# Substitutions in a minibinder against MutS

The target was the bacterial DNA mismatch repair protein MutS.

Target sequence: MTQNLTPAMQQYVDIKRQHPDCILFFRIGDFYETFWEDAKICSKVLDLVLTSKNKDSASPIPLAGIPYHSADKYIPKLVHHGYKVAIAEQTTDPMPGKIVERKVTQIVTPGTYIQESKKSFTYMMALSFEPHRD

Starting binder sequence: RRSLSSRLSRALARFFEPFGGQSALLMDLVEELRGDDDDPPPPTTPAEKERQRSIIERQLRKAEASGGSPQAIAFLRALLEELDRQ

A model of the two together, with the target as the first chain:
């Protein structure tokens, strides 16, 4: 069924299998992209156009994406609708002939986002700006 | 110097929000310019430049024929100019 996937898309399938309960934001270049059912959910919840990858194939892959720098605008909407979001970042630089490696670096949930947003952020900012503290 | 594909990708990412997420042309263009493997971006050769031109021109013709937004049409024309700036 997943035969003929690119190495990047095979990587997506493998990571999604590890996080079946999350919407997976998959980093490709300057975009986070979602596929299949995740794309349909994101299209509906985020009011994004649903398009597809591999349009010429018998099984086009539903696709919705956002620029990576816009994630702070969109992830809270998914969380408010009760979704968990796993964020897979690129961990190697793109190089000709080499696969870009990716891993999940963050999982955003309703409980996790509440705990992180106010108190922890405030303490982190204070510690980070003290000139004689590491 | 950044590759042509990288400059085009950043331009597409930067212009995503002016279209309000109604960006089928932009995401379709992002996917087509990315090439067969998704990673890494295609090298900037004369043949690759012509491939990218053909894709952008096709998207421009589709946008013009479908009554696409003036912003999308202007952006696609600017991408063609950027492609030729080398």
């Amino acid at each position: 069924m997943t035969q003929n996937l690119t190495p990047a898309m095979q990587q997506y399938v493998d990571i999604k299998r590890q996080h079946p309960d999350c919407i997976l934001f998959f980093r490709i270049g300057d975009f986070y992209e979602t596929f299949w059912e995740d794309a349909k959910i994101c299209s509906k919840v985020l009011d994004l156009v649903l398009t597809s990858k591999n349009k010429d194939s018998a099984s086009p892959i539903p696709l919705a994406g956002i620029p990576y720098h816009s994630a702070d605008k969109y992830i809270p909407k998914l969380v408010h609708h009760g979704y968990k979001v796993a964020i897979a970042e690129q961990t190697t630089d793109p190089m000709p002939g080499k696969i870009v490696e990716r891993k999940v670096t963050q999982i955003v949930t309703p409980g996790t986002y509440i705990q992180e947003s106010k108190k922890s952020f405030t303490y982190m900012m204070a510690l980070s700006f003290e000139p004689h503290r590491d | 110097r950044r590759s042509l594909s990288s400059r085009l990708s950043r331009a597409l990412a930067r212009f995503f929000e002016p279209f309000g997420g109604q960006s089928a042309l932009l995401m379709d263009l992002v996917e087509e310019l990315r090439g067969d493997d998704d990673d890494p971006p295609p090298p900037t050769t004369p043949a690759e430049k012509e491939r990218q031109r053909s894709i952008i021109e096709r998207q421009l013709r589709k946008a013009e024929a479908s009554g696409g937004s003036p912003q999308a049409i202007a952006f696609l024309r600017a991408l063609l100019e950027e492609l030729d700036r080398q």

All structures and outcomes below were predicted computationally, and binding was never measured.

## M27→V and D39→E

In the binder's second helix, M27 lay against target F31, E33 and G65, while loop residue D39 contacted target V100 and formed a salt bridge with R102. Introducing these substitutions was predicted to lower binding, and the starting sequence remained the working design. The mutant could not be placed reliably. Valine's shorter reach and poorer helix propensity may have contributed.

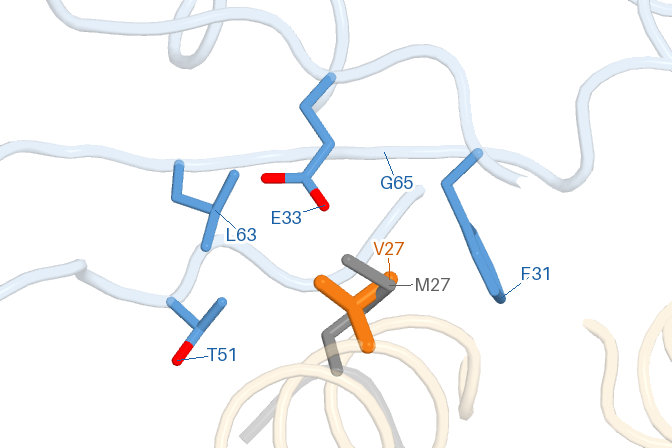
M27→V near target F31, E33 and G65, with the old side chain gray, the new one orange and target residues blue. Each close-up shows one of several predicted models, with close polar atoms joined by dashes; the discussion ignores those that don't recur across predictions.

## R10→W, A24→E and E31→D

R10, in the first helix, grazed target D30. In the second, A24 rested on target V49, and E31 met target L63 and paired with K53, close to the like-charged E33. Predicted binding was far worse than that of the working design. Without a dependable pose, the loss could not be traced to any substitution.

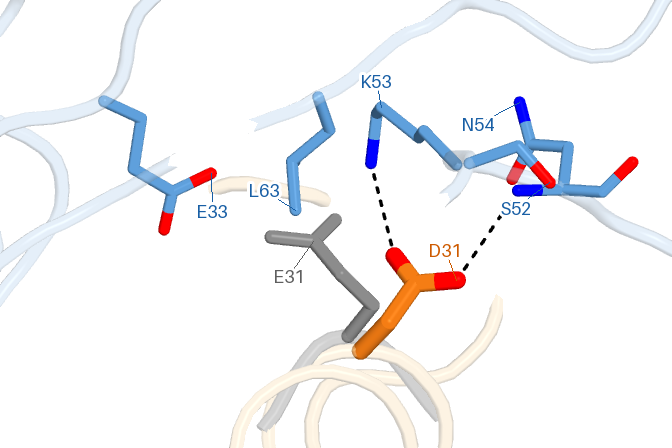
E31→D near target E33, K53 and L63.

## M27→Y and D37→H

M27 lay against target F31, E33 and G65, whereas loop residue D37 had no lasting contact. In this mutant, the modelled interaction was greatly weakened. Its placement was again uncertain. Both replacements of M27 had accompanied losses, hinting that a flexible, unbranched side chain suited the site, although neither was tested alone.

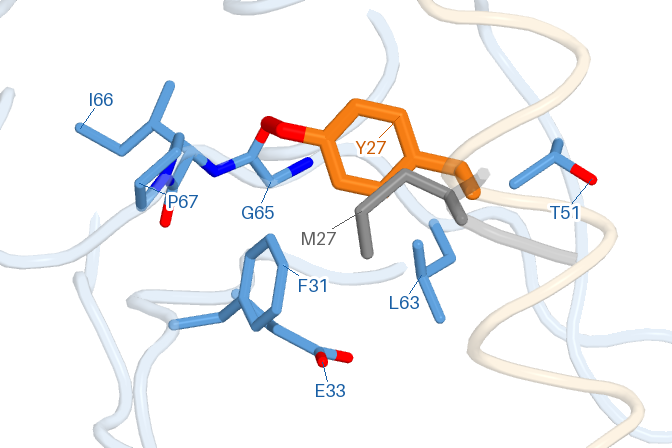
M27→Y near target F31, E33 and G65.

## L12→A and E17→Q

In the first helix, L12 brushed target F31, and E17 hydrogen-bonded to target S70 and Y74 and paired with K73. The mutant was expected to bind less avidly than the working design. A12 only skimmed target P67, and Q17 only K73. Lost polar contacts may have mattered, but packing also shifted, with binder L8 and L26 replacing A13 against target F31.

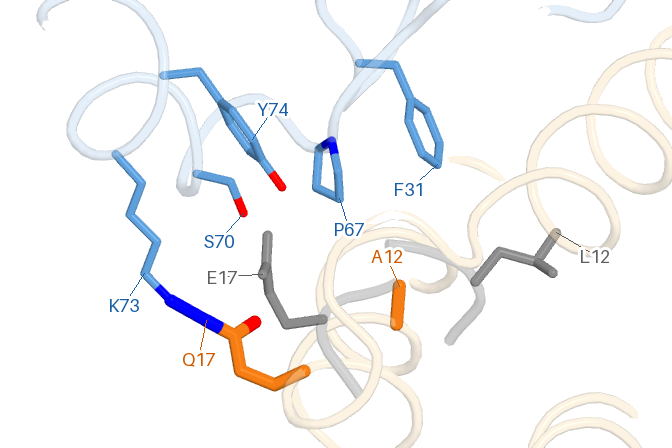
E17→Q and L12→A near target F31, P67, S70, K73 and Y74.

## E31→L, D38→P and P41→V

E31 and loop residue D38 both paired with target K53, D38 also hydrogen-bonded to target T6, and P41 rested on target P94. The predicted effect on binding was neutral, and the working design stood. L31 kept target L63, P38 met A8 and I28, and V41 kept P94. Nonpolar packing and relief of repulsion from target E33 may have offset the lost salt bridges.

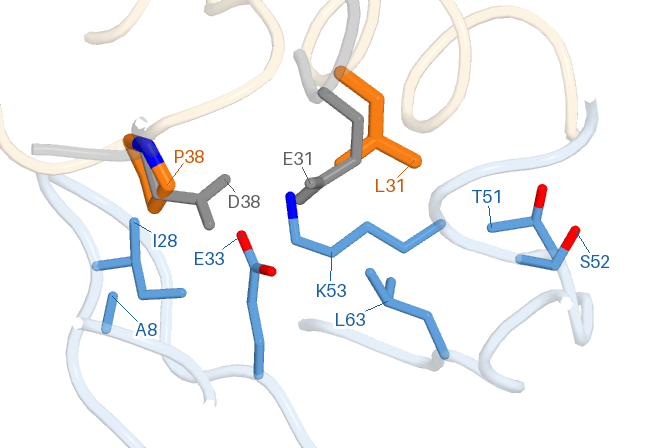
D38→P and E31→L near target A8, I28, K53 and L63.

## S9→E and G21→Q

S9, in the first helix, hydrogen-bonded to target D30, and loop residue G21 bonded backbone to backbone with target V49. The mutant performed like the working design in the prediction and was not adopted. E9 bonded to the backbone of target D30 and met F31, perhaps compensating for the nearby like charge and for Q21 merely grazing target V49.

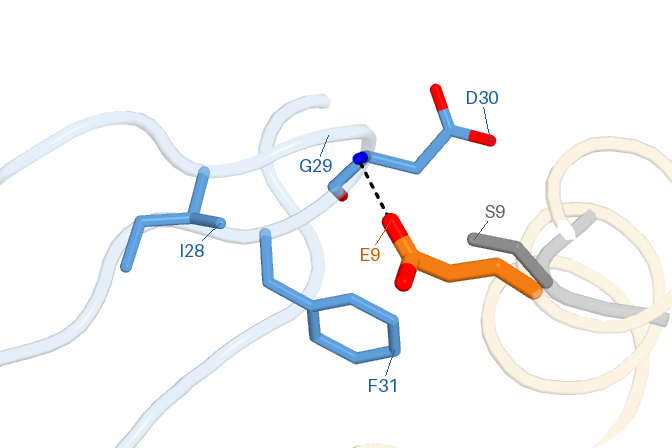
S9→E near target D30 and F31.

## F16→M, E31→L and P41→V

F16, in the first helix, lay on target I66 and P67, E31 met target K53 and L63, and P41 touched target P94. Introducing these substitutions was predicted to raise binding, and the mutant became the working design. M16 settled on target F31, L31 kept L63, and V41 spanned P94, M95 and P96. Binder E17 lost its salt bridge with target K73. Because E31→L and P41→V had been neutral alongside D38→P, flexible methionine fitting against the aromatic ring was a plausible, though unisolated, cause.

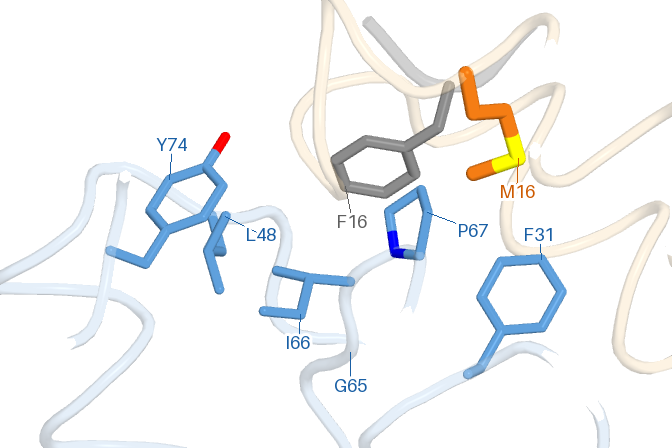
F16→M near target F31, I66 and P67.

## S9→W and E17→K

S9 hydrogen-bonded to target D30, while E17 now lay against target H69 and made a backbone hydrogen bond with S70. Computed binding was worse than that of the working design. W9 reached target F31 and K17 kept H69, but both hydrogen bonds disappeared. A positive charge near target K73 may also have been unwelcome.

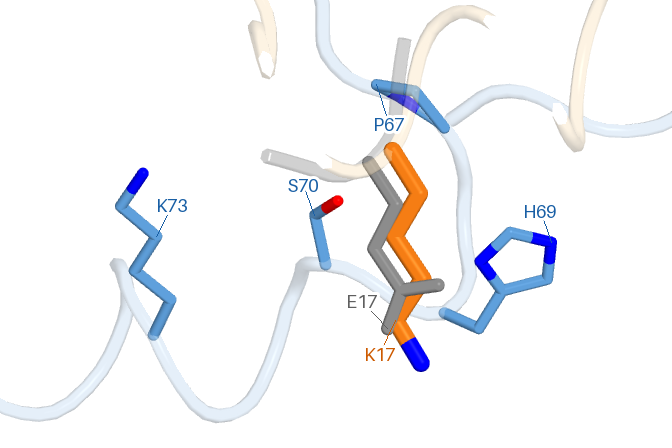
E17→K near target H69, S70 and K73.

## S23→Q and V41→F

Loop residue S23 brushed target V49, and V41 spanned target P94, M95 and P96. In this mutant, the predicted interaction was severely weakened. Q23 met target L48 and hydrogen-bonded to Y74, but binder G21 lost its backbone bond with target V49, and F41 no longer reached P96. The larger side chains may have displaced both loops.

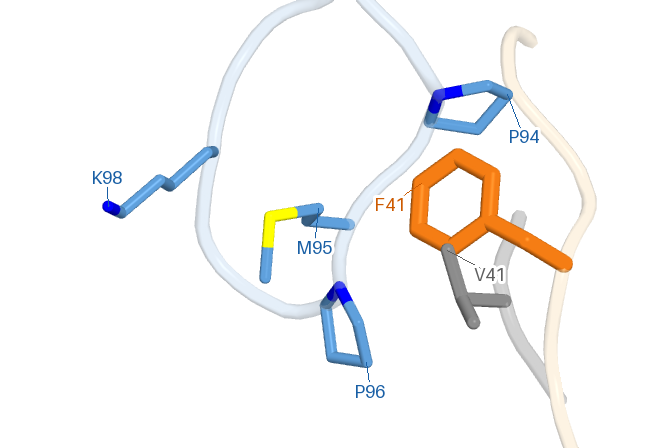
V41→F near target P94, M95 and P96.

## S6→Q and A24→K

S6, in the first helix, lightly touched target D30, and A24 rested on target V49. The mutant was expected to bind more avidly than the working design and replaced it. Q6 grazed target D30 and P94, while K24 retained V49 despite the like charge of target K55. Binder R10 gained packing on target D30 as S9 lost its hydrogen bond there. These contacts did not clearly explain the gain.

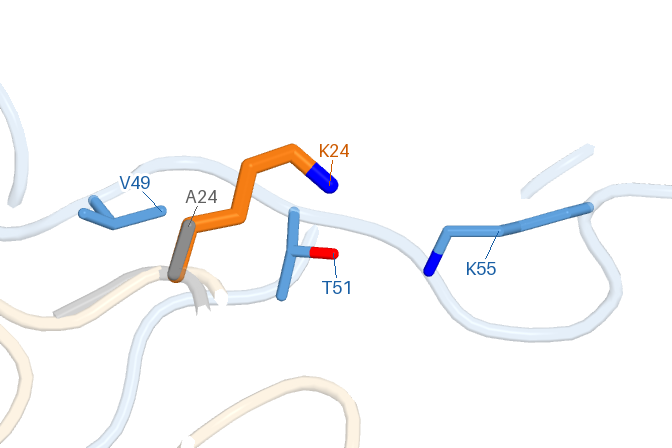
A24→K near target V49 and K55.

## Q6→L and L31→I

Q6 skimmed target D30 and P94, and L31 lay against target L63. No appreciable effect on binding was predicted, so neither substitution was kept. L6 still brushed target P94 and I31 still met L63, suggesting that either aliphatic isomer suited position 31.

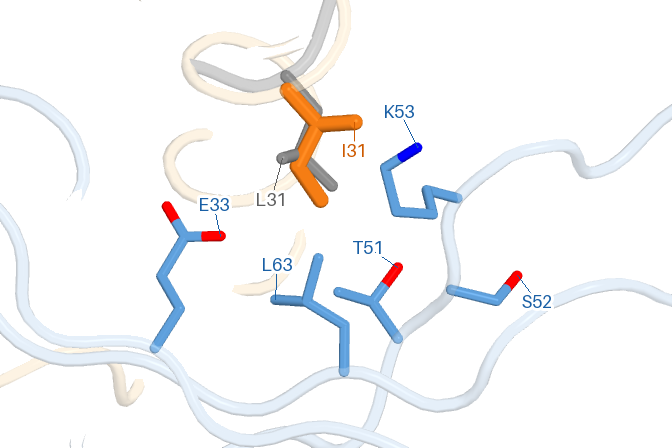
L31→I near target K53 and L63.

## S9→R, V30→L and D39→N

S9 grazed target D30 and F31, V30 in the second helix rested on target F31, and D39 engaged target V100 and R102. The mutant underperformed the working design in the model. R9 and L30 kept similar contacts, but N39 only brushed target K98, and binder D38 lost its pairing with target K53. Removing the charge that held the loop to target R102 was a likely contributor.

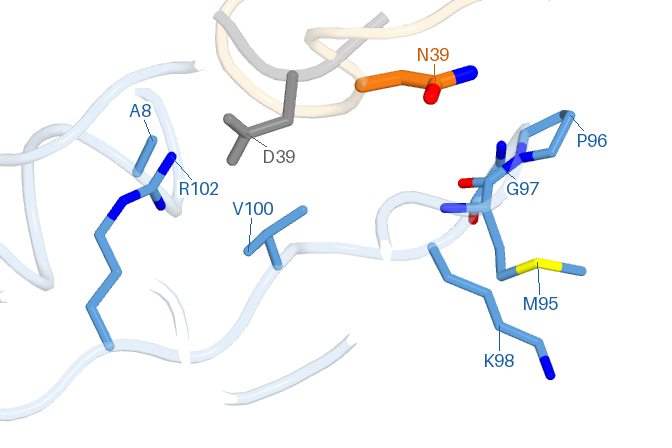
D39→N near target K98, V100 and R102.

## G20→H, V30→K and L31→Y

Loop residue G20 skimmed target P67, S70 and Y74, while V30 and L31 rested on target F31 and L63, respectively. Introducing these substitutions was predicted to lower binding sharply. H20 engaged target K73 and Y74, K30 paired with E33, and Y31 kept L63. However, binder R10 and E17 lost backbone hydrogen bonds with target D30 and S70, suggesting that added bulk had shifted the first helix.

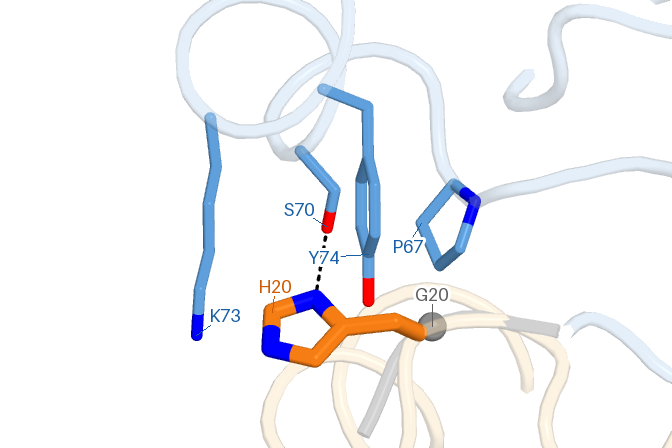
G20→H near target S70, K73 and Y74.

## E17→S, K24→Y and V41→I

E17 engaged target H69 and S70, K24 lay on target V49, and V41 covered target P94 through P96. Modelled binding was much worse than that of the working design. I41 preserved its contacts, but S17 and Y24 only grazed their partners. Binder P18 and G21 lost backbone bonds with target K73 and V49, so the turn between the helices had probably loosened.

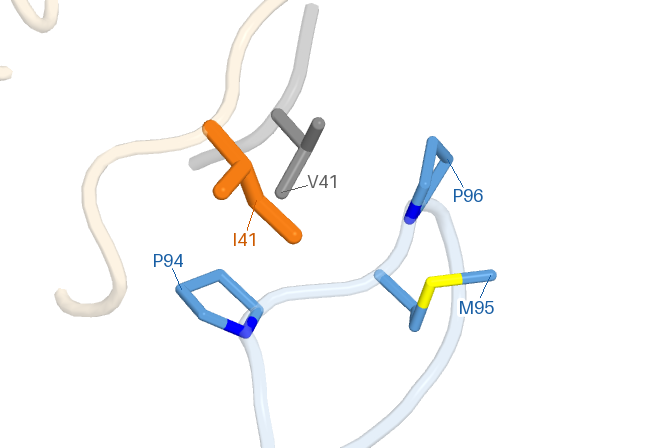
V41→I near target P94, M95 and P96.

## R10→A and D38→P

R10 lay against target D30 and shared a backbone hydrogen bond with it, while D38 engaged target T6, A8 and K53. In this mutant, the computed interaction was preserved, and the working design was retained. A10 kept the backbone bond, and P38 met target A8 and I28. Binder D36 and D37 picked up target K53 and T6, possibly compensating, although binder V41 lost target M95 and P96.

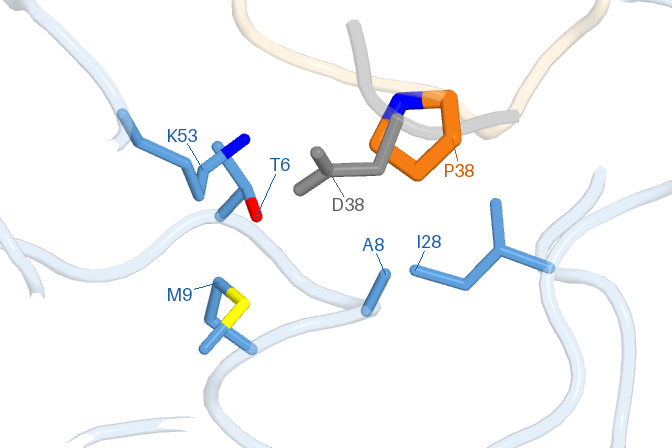
D38→P near target T6, A8, I28 and K53.

## G20→E and D28→P

G20 sat lightly against target P67, S70 and Y74, and D28 in the second helix hydrogen-bonded to target T51 and paired with K55. The mutant was expected to bind far less avidly than the working design. E20 merely brushed target K73, P28 met V49 instead, and binder E17 and P18 lost their backbone bonds with the target. Proline may have distorted the helix, and the turn may have needed glycine's flexibility.

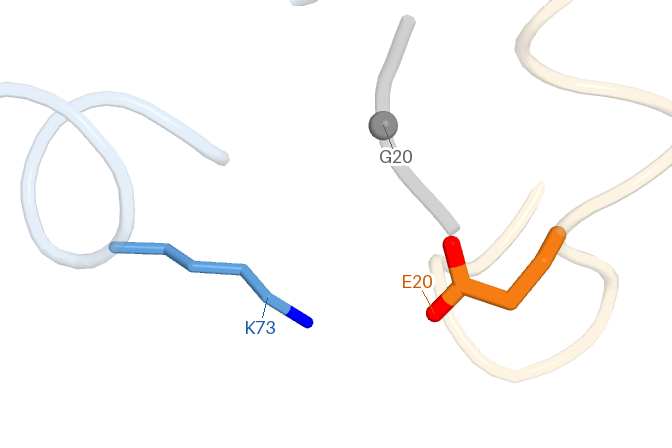
G20→E near target K73, with the old binder superimposed on the new pose.

## S9→Q and R10→A

S9 grazed target D30 and F31, and R10 both packed and bonded against target D30. The predicted effect on binding was favorable, and both substitutions entered the working design. Q9 stayed in light contact and A10 kept the backbone bond. The contacts offered no explanation, although both new residues favor helices and might have steadied this one.

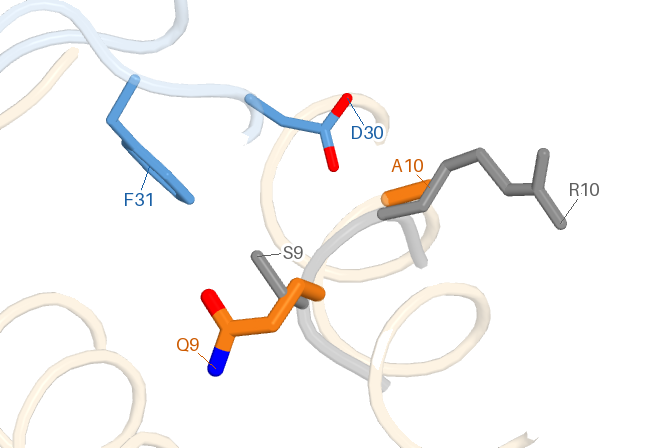
R10→A and S9→Q near target D30 and F31.

## The resulting design

This last mutant was the best overall, with a confidently modelled interface and predicted binding far better than that of the starting binder. It carried S6→Q, S9→Q, R10→A, F16→M, A24→K, E31→L and P41→V.

Final binder sequence: RRSLSQRLQAALARFMEPFGGQSKLLMDLVLELRGDDDDPVPPTTPAEKERQRSIIERQLRKAEASGGSPQAIAFLRALLEELDRQ

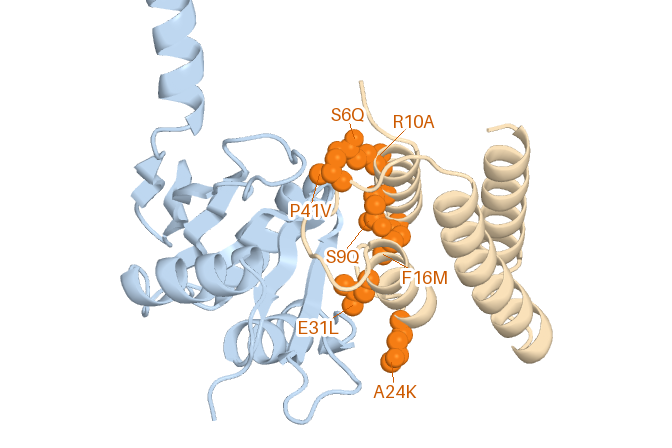
The final complex, with the target pale blue, the binder pale orange and substituted side chains as orange spheres.

## What the predictions favored

The predictions favored modest nonpolar side chains at the core: binder A13, M16 and V30 around target F31, M27 on target G65, and leucine or isoleucine at 31 on target L63. Valine at 41 suited target P94 through P96.

Acidic binder residues supplied the polar anchors, with D28 facing target T51 and K55, and D39 facing target R102. D38 paired with target K53 but appeared replaceable by proline. Binder A10, E17, P18 and G21 made backbone hydrogen bonds with target D30, S70, K73 and V49, respectively.

Replacing binder E17, G20, M27 or D39, putting proline at 28, or adding aromatic bulk at 24, 31 or 41 always accompanied weaker predicted binding. Since substitutions were never tested singly, these patterns were tentative, but they favored preserving the turn and its backbone bonds over adding contacts with larger side chains.